# Reading the interface between a nanobody and a DUF4406 protein

The target is a DUF4406 domain-containing protein from Bacteroidales: MVVYISLPITGFPLAEAKRKAEAVKVEIASHGHDVITPFDVCPEENMPYSYYMGKDIMALLECDAVYFLHGWEKSKGCLLEYSAARIYGKRTMFEKTQRKDVEKKQDKVEEQSIKR

The starting binder is a nanobody of 125 residues: QVQLQESGGGLVQAGGSLRLSCAASGGISGITYIGWFRQAPGKEREFVAASNLRKDTPYYADSVRGRFTISRDNAKNTVYLEMNSLKPEDTAVYYCAALKLTRRSNGGFRSEVFWGQGTQVTVSS

Predicted starting complex, target first:
Amino acid sequence: MVVYISLPITGFPLAEAKRKAEAVKVEIASHGHDVITPFDVCPEENMPYSYYMGKDIMALLECDAVYFLHGWEKSKGCLLEYSAARIYGKRTMFEKTQRKDVEKKQDKVEEQSIKR
Amino acid sequence: QVQLQESGGGLVQAGGSLRLSCAASGGISGITYIGWFRQAPGKEREFVAASNLRKDTPYYADSVRGRFTISRDNAKNTVYLEMNSLKPEDTAVYYCAALKLTRRSNGGFRSEVFWGQGTQVTVSS
């Protein structure tokens, strides 16, 4: 399958979101699936939110499935992606809840990029 | 085709430490990640840690962050997992995996995965 990864980005440190997306990419790929994250779709920084969301929706619609990470229910971007997945018949899958870990290495705590 | 040889598994007391090794040989060209997965009895195989071979950047599952460290030999082709503060919940067969991610025309990645045979880690109470 080709799997799109949907994760909260707005309101989280960008470096933390990128690190989480890469870890999940490795996990999905280990099951033999092709994988795409929002950071693979749009590596450009400092673009308008509409640019990112538009590109992400285009990529999602070309995938077979969407994998939603923890916290997606509180993210406007993820909710839009969920609606698109349901409307266009994409398989939806969800990250299992695990104990929470906090990035202690502390990458800069940046609340949001204009992504999502 | 890449081949992976794990070593370093065994029996250890809770709170103890182990170091796993994964030696990669053969066709390592194009490998993007080398990492570790584990499977406990009755559970699905789960991600533990991986190193991006180009960036030398580690990635960890939340359950092991701060306790496990992935590292790579500068001579390359060998990846280590140093496991500290081990818990009975860490008991599993640990598999080394090499992942080849190839860019797709529309973004994202096509994936290929190559598995080692696994090494048993048992953490007693």
């Amino acid at each position: 399958m080709v799997v799109y990864i949907s994760l909260p980005i707005t309101g989280f440190p960008l470096a933390e979101a990128k690190r989480k997306a890469e870890a999940v990419k490795v996990e999905i790929a280990s099951h033999g699936h092709d994988v795409i994250t929002p950071f693979d779709v749009c590596p450009e920084e400092n673009m308008p939110y509409s640019y990112y969301m538009g590109k992400d929706i285009m990529a999602l619609l070309e995938c077979d499935a969407v994998y939603f990470l923890h916290g997606w229910e509180k993210s406007k971007g993820c909710l839009l992606e969920y609606s698109a997945a349901r409307i266009y018949g994409k398989r939806t899958m969800f990250e299992k809840t695990q104990r929470k870990d906090v990035e202690k290495k502390q990458d800069k705590v940046e609340e949001q990029s204009i992504k999502r | 085709q890449v081949q992976l040889q794990e070593s370093g598994g065994g029996l250890v007391q809770a709170g103890g430490s182990l170091r796993l090794s994964c030696a990669a040989s053969g066709g390592i060209s194009g490998i993007t990640y080398i990492g570790w997965f584990r499977q406990a009895p009755g559970k699905e195989r789960e991600f533990v840690a991986a190193s991006n071979l180009r960036k030398d950047t580690p990635y960890y599952a939340d359950s092991v962050r701060g306790r496990f460290t992935i590292s790579r030999d500068n001579a390359k082709n060998t990846v280590y997992l140093e496991m500290n503060s081990l818990k009975p919940e860490d008991t599993a067969v640990y598999y080394c995996a090499a992942l080849k991610l190839t860019r797709r025309s529309n973004g994202g990645f096509r994936s290929e995965v190559f598995w080692g045979q696994g090494t048993q880690v048992t953490v007693s109470s």

The site centres on a target helix, from Arg19 to His31, which turns through Gly32 and His33 into a strand carrying Asp34, Val35 and Ile36. Target Val2, Asp40 and Glu62 lie nearby. Numbering runs sequentially along each chain, without an antibody scheme, and every change is made in the binder.

All structures here are computed, and every binding outcome is inferred from them rather than measured. Each candidate is built from the current lead, initially the starting nanobody, and compared with it.

## 1. Tyr33→Trp/Tyr59→Arg/Gly108→Asp

Tyr33 in CDR1 hydrogen-bonds to target Glu22 and rests on target Val26. Tyr59 in CDR2 lies against target Arg19, Glu22 and Ala23, while Gly108 in CDR3 grazes the strand. Does changing all three favour binding?

It strongly disfavours predicted binding, and no reliable complex emerges. Losing two tyrosines from the helix face may matter, but the three effects cannot be separated.

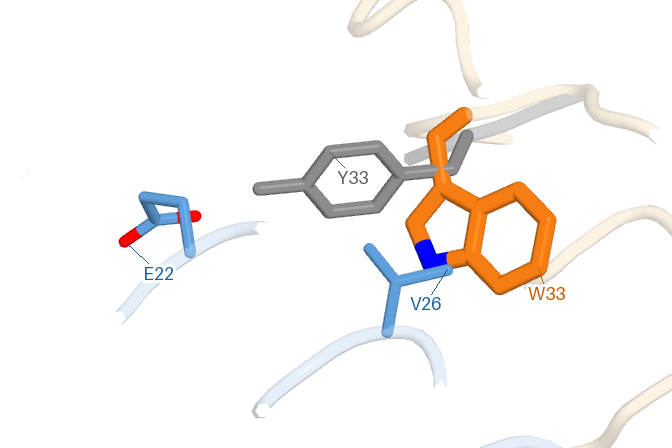
Tyr33→Trp laid onto the earlier design's pose, with the old side chain gray, the new one orange, and target Glu22 and Val26 blue. Each close-up shows one of several predicted models, with close polar atoms joined by dashes; the text counts only contacts that most of the models share.

## 2. Gly108→Ile

Gly108, which has no side chain, only brushes target Val35 and Ile36. Would an isoleucine here be worth keeping?

Yes, predicted binding improves greatly, and this becomes the current lead. Ile108 settles against target Val2 and Ile36, while binder Arg104 loses its contact with that valine. The likely gain is the burial of a hydrophobic patch that glycine cannot cover.

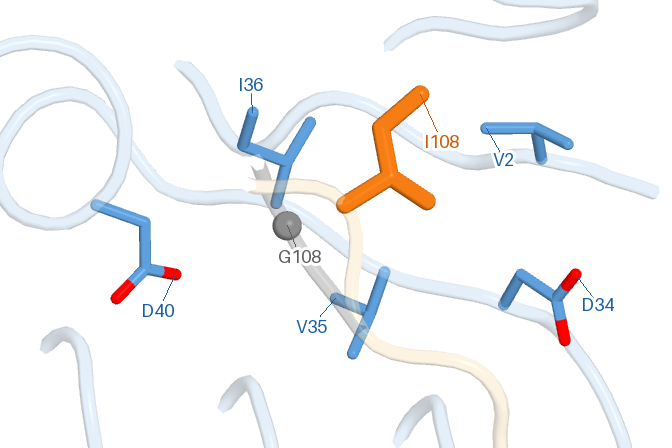
Gly108→Ile beside target Val2, Val35 and Ile36.

## 3. Ser105→Arg

Ser105 in CDR3 has no lasting contact with the target. Which binds more strongly, the arginine candidate or the current lead?

Neither; they look equivalent in the prediction, so serine stays. Arg105 finds no steady partner either, which probably explains the tie. A hydrogen bond appears between binder Asn106 and target Glu62, without evident benefit.

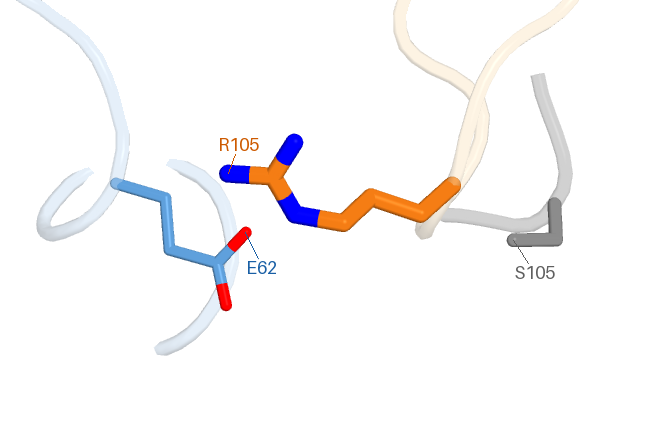
Ser105→Arg, shown with target Glu62.

## 4. Arg103→Pro

Arg103 in CDR3 hydrogen-bonds to the backbone of target Asp40. What does proline do to recognition?

Modelled recognition suffers, and the change is dropped. Pro103 makes no persistent contact. Proline cannot donate a hydrogen bond and also constrains the backbone, and either could account for the decline.

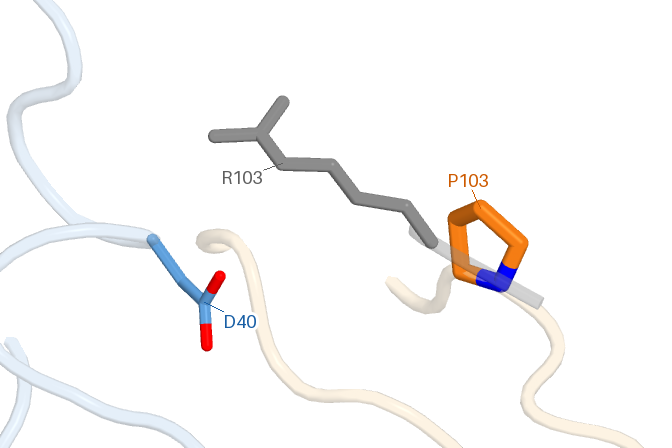
Arg103→Pro near target Asp40.

## 5. Leu101→Val

Leu101 in CDR3 touches target Lys25 and Ala29 only lightly in the current lead. Does the shorter valine favour or disfavour binding?

It sharply disfavours computed binding, leaving no trustworthy pose. Such light contacts do not explain so large a loss; perhaps leucine supports the shape of the loop.

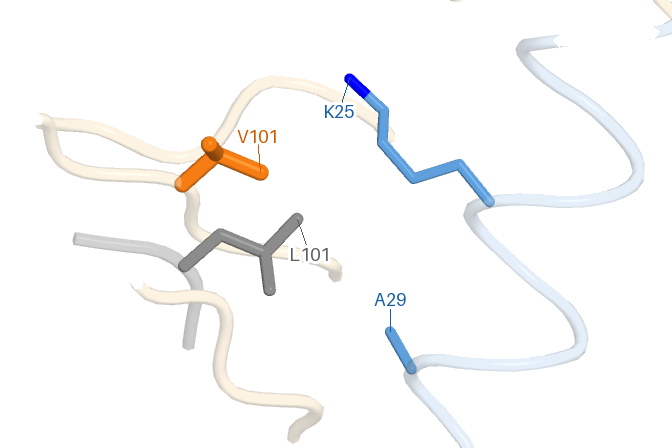
Leu101→Val with target Lys25 and Ala29.

## 6. Ser111→Asn

Ser111 in CDR3 sits against target Ala29, hydrogen-bonds to the backbone of target His33, and bonds through its own backbone to target Asp34. Would asparagine be worth adopting?

No, predicted binding falls steeply, and the nanobody cannot be placed with confidence. Asparagine is also polar but is larger, which suggests that room is scarce where the target helix ends.

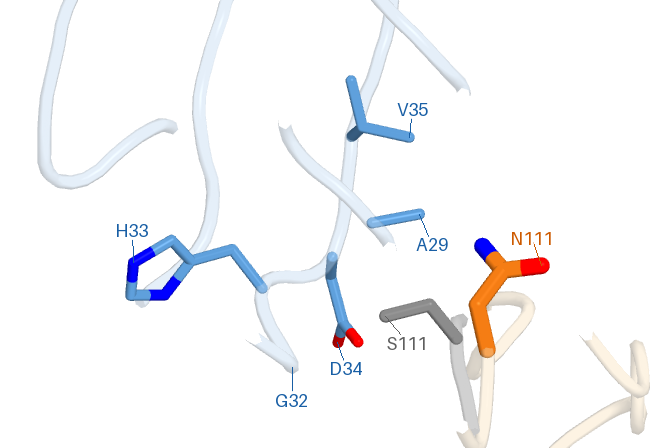
Ser111→Asn laid onto the earlier pose, with target Ala29, His33 and Asp34.

## 7. Asn106→Gly/Phe109→Leu/Ser111→Pro

In CDR3, Asn106 skims target Ile36 and Glu62, and Ser111 holds the end of the helix. Phe109 presses on target Lys25, Val35 and Asp40, and forms a backbone-to-backbone hydrogen bond with that valine. How does this candidate rank?

The current lead is predicted to bind far more strongly. The candidate gives no dependable structure, and we cannot tell which change, or which combination, is responsible.

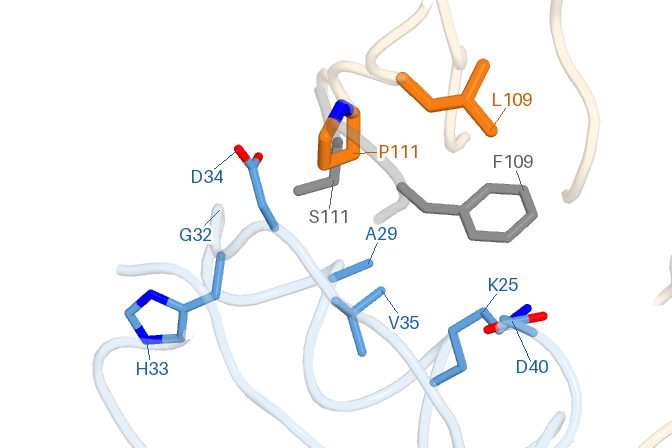
Phe109→Leu/Ser111→Pro laid onto the earlier pose, with target Lys25, Ala29, His33 and Val35.

## 8. Tyr59→Trp/Gly107→Lys/Phe109→Tyr

Tyr59 covers the helix around target Ala23. Gly107 in CDR3 brushes target Val35, Ile36 and Asp40, and Phe109 spans helix and strand. How does recognition respond when all three grow?

Predicted recognition suffers badly, with no convincing complex. Crowding is a plausible cause, though this candidate cannot locate it.

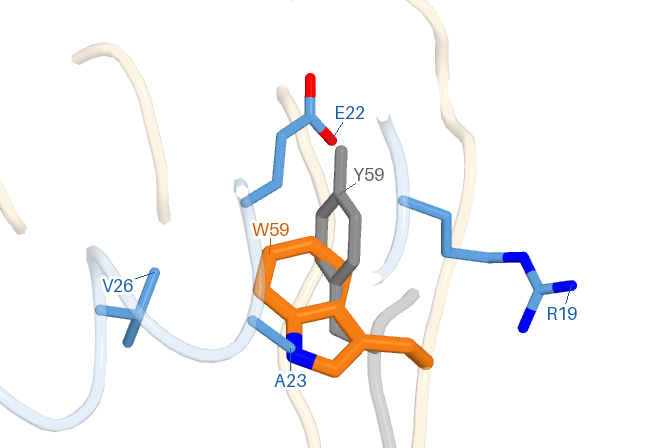
Tyr59→Trp with target Arg19, Glu22, Ala23 and Val26.

## 9. Phe109→Tyr

Now take Phe109 alone, lying against target Lys25, Val35 and Asp40. Does adding a hydroxyl favour binding?

It disfavours modelled binding, so phenylalanine remains. Tyr109 keeps the backbone bond and two of the contacts but no longer packs against target Val35. The hydroxyl may shift the ring away from that nonpolar surface.

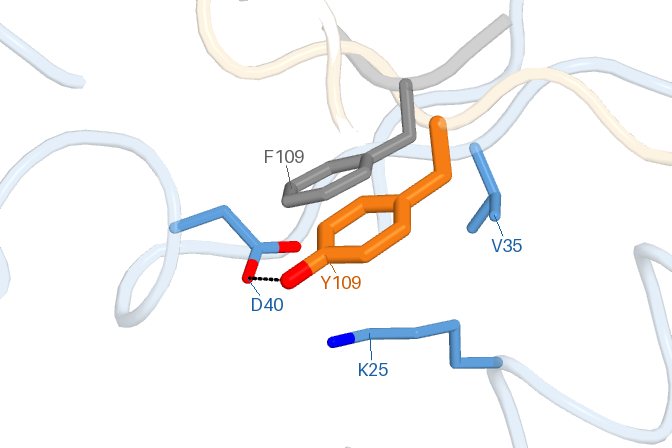
Phe109→Tyr among target Lys25, Val35 and Asp40.

## 10. Arg103→Gln/Ile108→Leu/Phe109→Gly

Arg103 bonds to target Asp40, Ile108 covers target Val2 and Ile36, and Phe109 lies between helix and strand. Would these changes be worth keeping?

No, expected binding declines severely, and no reliable pose is found. Removing the whole side chain at 109 could leave a gap, but the other two changes may contribute.

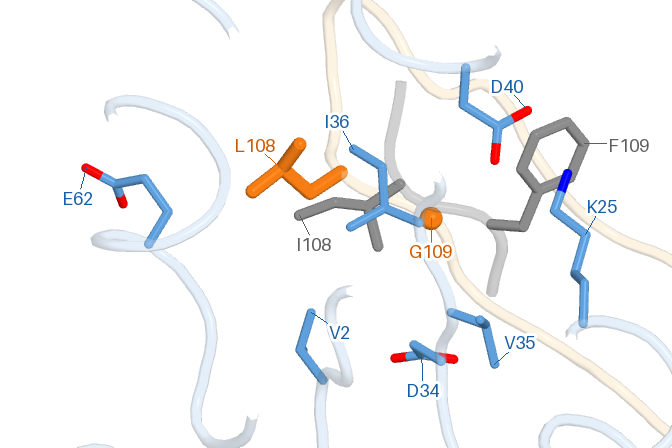
Ile108→Leu/Phe109→Gly with target Val2, Lys25, Val35 and Ile36.

## 11. Ser111→Gly

Ser111 contacts target Ala29 and hydrogen-bonds to target His33 and Asp34. Which binds more strongly, the serine version or the glycine one?

The current lead, with serine, is predicted to be stronger. Gly111 only grazes those three residues. Binder Trp115 also loses contact with target Ser30, although binder Arg110 gains a salt bridge to target Asp34. Glycine probably leaves this spot underfilled and too flexible.

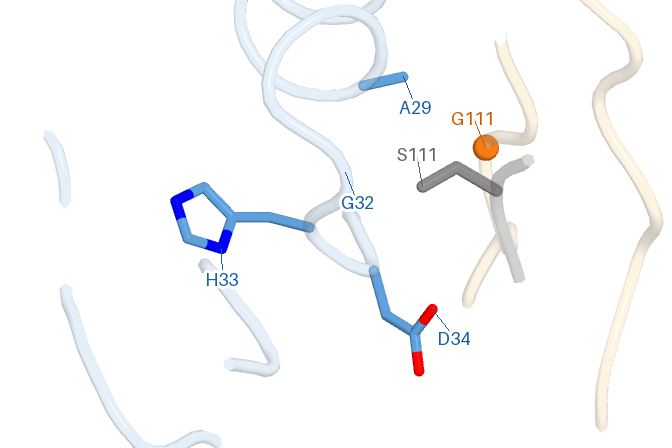
Ser111→Gly beside target Ala29, Gly32, His33 and Asp34.

## 12. Leu99→Ile/Phe109→Leu/Ser111→Pro

Leu99 in CDR3 rests on target Val26, Ala29 and Ser30. Phe109 still spans helix and strand, and Ser111 still makes its two hydrogen bonds. What happens to recognition?

Predicted recognition improves, and all three changes enter the current lead. Ile99 retains only target Ser30. Leu109 contacts target Lys25 and keeps the backbone bond, while Pro111 nestles against target Ala29, Gly32 and His33. Elsewhere, binder Asn52 gains a hydrogen bond to target Glu22, binder Arg65 meets target Arg19, and binder Arg110 forms a salt bridge with target Asp34.

Proline may fit the turn while stiffening the loop, but no change earns the credit alone. Candidate 7 shares two of these changes, so their effect appears to depend on the residues at 99 and 106.

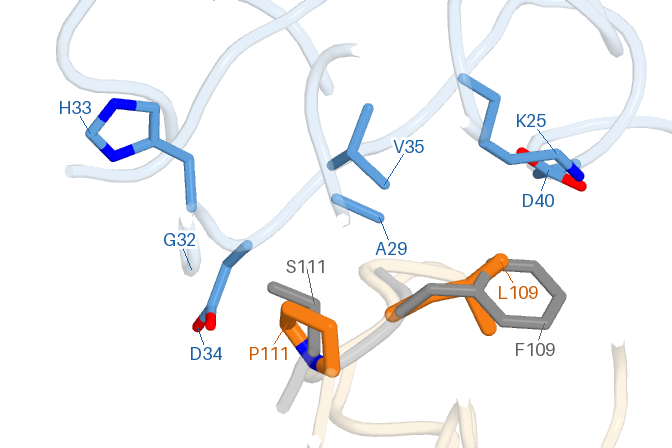
Ser111→Pro/Phe109→Leu with target Lys25, Ala29, Gly32, His33 and Val35.

## 13. Tyr33→Pro/Ile99→Val/Pro111→Arg

Tyr33 engages target Glu22 and Val26, Ile99 touches target Ser30, and Pro111 fits against the turn. Does this trio of changes favour binding?

It heavily disfavours predicted binding, and the pose becomes uncertain. Losing the tyrosine's hydrogen bond and crowding the turn with arginine are both possible causes.

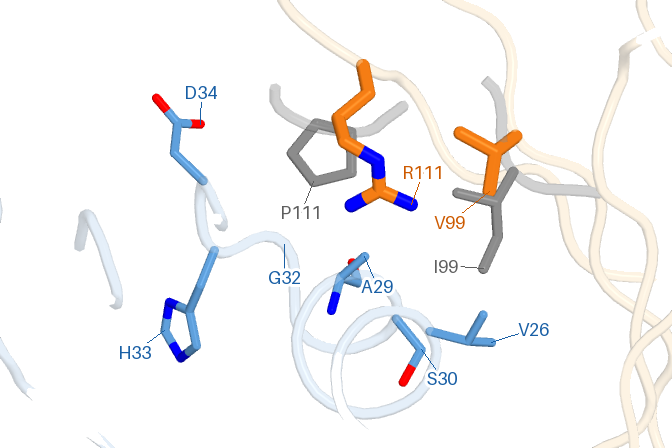
Pro111→Arg/Ile99→Val laid onto the earlier pose, with target Ala29, Ser30 and His33.

## 14. Lys55→Gln/Ile99→Asn/Pro111→Ser

Lys55 in CDR2 just reaches target Glu22, Ile99 meets target Ser30, and Pro111 lies on the turn. Would this candidate be worth adopting?

No, computed binding is far weaker, with no credible complex. Serine at 111 serves in earlier leads, so suspicion falls on the polar residue at 99, although nothing isolates it.

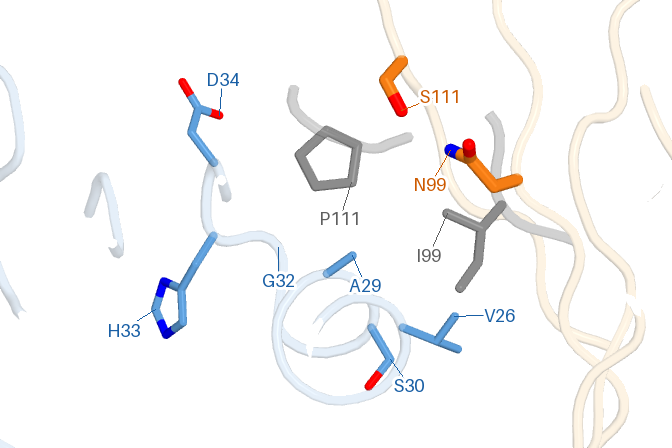
Pro111→Ser/Ile99→Asn laid onto the earlier pose, with target Val26, Ala29, Ser30 and His33.

## 15. Asn52→Val/Gly107→Arg/Pro111→Phe

Asn52 in CDR2 hydrogen-bonds to target Glu22, Gly107 skims the strand, and Pro111 occupies the turn. Which is stronger, the candidate or the current lead?

The current lead, by a wide predicted margin. The candidate has no reliable placement. Valine cannot make asparagine's side-chain bond, and the other changes add considerable bulk, so several causes are plausible.

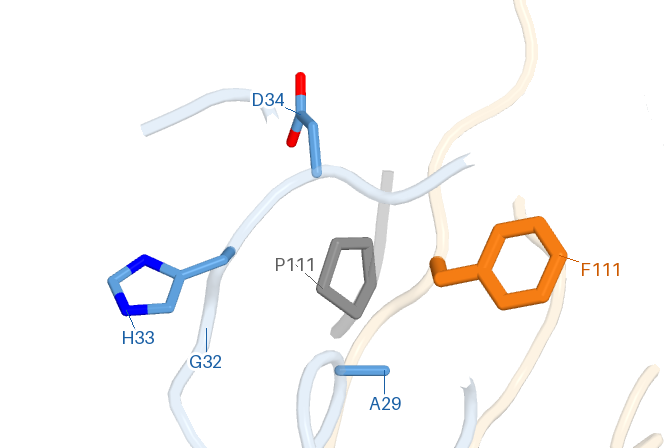
Pro111→Phe laid onto the earlier pose, with target Ala29, Gly32, His33 and Asp34.

## 16. Pro111→Ile

Pro111 fits against target Ala29, Gly32 and His33. How does another nonpolar residue, isoleucine, affect recognition?

Modelled recognition suffers greatly, and no dependable pose remains. Hydrophobicity alone seems insufficient here. Together with the asparagine and glycine results, this suggests a need for a compact side chain, perhaps helped by proline's rigidity.

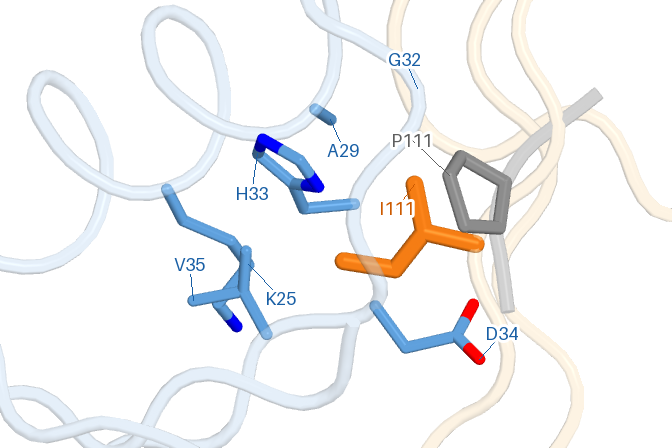
Pro111→Ile near target Ala29, Gly32 and His33.

## 17. Tyr33→His/Asn52→Tyr/Asn106→Gln

Tyr33 and Asn52 both hydrogen-bond to target Glu22, while Asn106 lightly touches target Ile36 and Glu62. Do these replacements favour or disfavour binding?

They strongly disfavour predicted binding, leaving the complex unresolved. Disturbing both partners of target Glu22 is a reasonable explanation, but neither is tested alone.

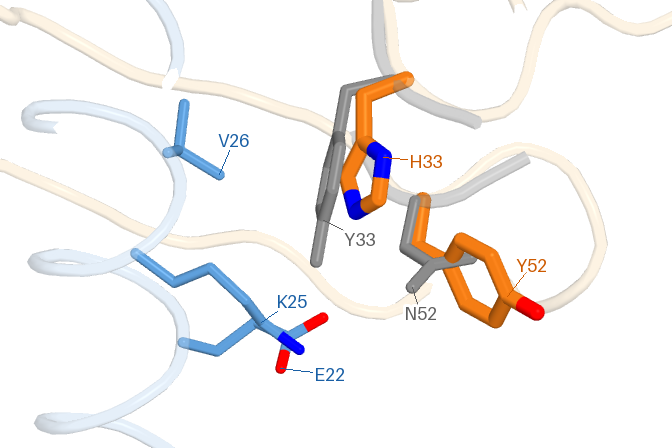
Tyr33→His/Asn52→Tyr laid onto the earlier pose, with target Glu22, Lys25 and Val26.

## 18. Arg54→Ile/Lys55→Asn/Arg104→Leu

In CDR2, Arg54 has no steady partner and Lys55 grazes target Glu22. In CDR3, Arg104 forms a salt bridge with target Asp34. Would a candidate lacking these three positive charges be worth keeping?

Yes, predicted binding improves, and it becomes the current lead. Ile54 and Asn55 make no lasting contact, and Leu104 merely brushes target Asp34. Binder Leu109 now packs against target Val35, while binder Arg65 leaves target Arg19.

These contacts do not clearly explain the gain. The lost salt bridge may be dispensable because binder Arg110 also pairs with target Asp34.

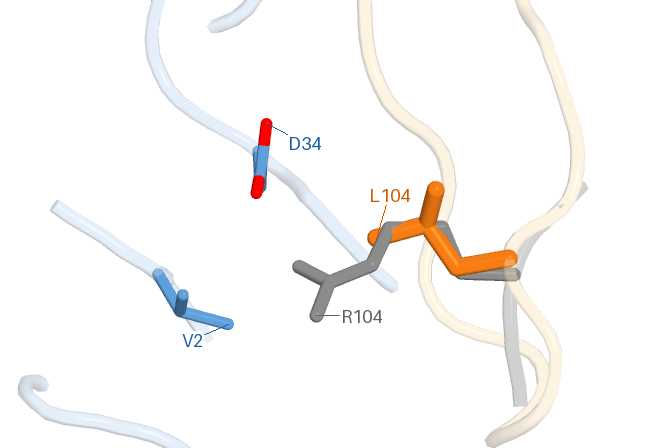
Arg104→Leu with target Val2 and Asp34.

## What this target wants from a binder

The best design overall is candidate 18: QVQLQESGGGLVQAGGSLRLSCAASGGISGITYIGWFRQAPGKEREFVAASNLINDTPYYADSVRGRFTISRDNAKNTVYLEMNSLKPEDTAVYYCAAIKLTRLSNGILRPEVFWGQGTQVTVSS

It carries Arg54→Ile/Lys55→Asn/Leu99→Ile/Arg104→Leu/Gly108→Ile/Phe109→Leu/Ser111→Pro. Its interface is modelled with confidence, and its predicted binding is far better than that of the starting nanobody.

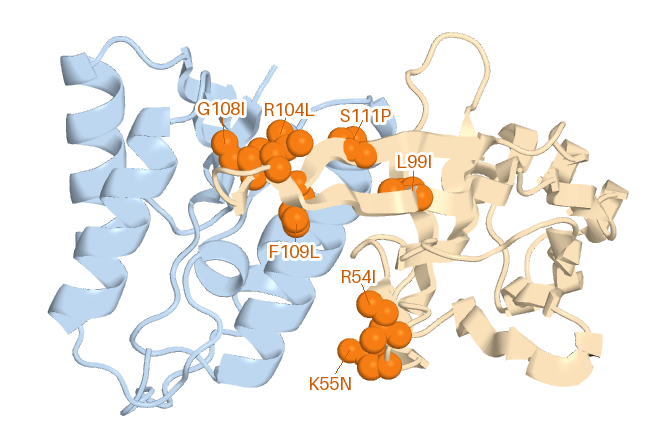
The final complex, with the target pale blue, the binder pale orange, and side chains that differ from the start as orange spheres.

Along the target strand and turn, the predictions favour a closely fitted CDR3. Binder Ile108, covering target Val2 and Ile36, is the one gain traced to a single change. Position 109 suits nonpolar leucine or phenylalanine, with its backbone bonded to target Val35. Binder Arg110 supplies a positive charge for target Asp34, and position 111 suits a compact residue, proline in the best design and serine earlier.

Along the target helix, the favoured designs keep binder Tyr33 and Tyr59 around target Glu22, and an aliphatic residue at 99. The binder's framework contributes too, though it is never varied: Phe47 lies on the helix, Phe37 and Trp115 meet target Ser30, and Asp62 pairs with target Lys20.

The predictions argue against proline at 103, valine at 101, tyrosine at 109, and glycine, asparagine or isoleucine at 111. Replacing binder Tyr33 or Tyr59, or putting a long cationic side chain at 107, also looks risky, although that evidence comes only from combined changes.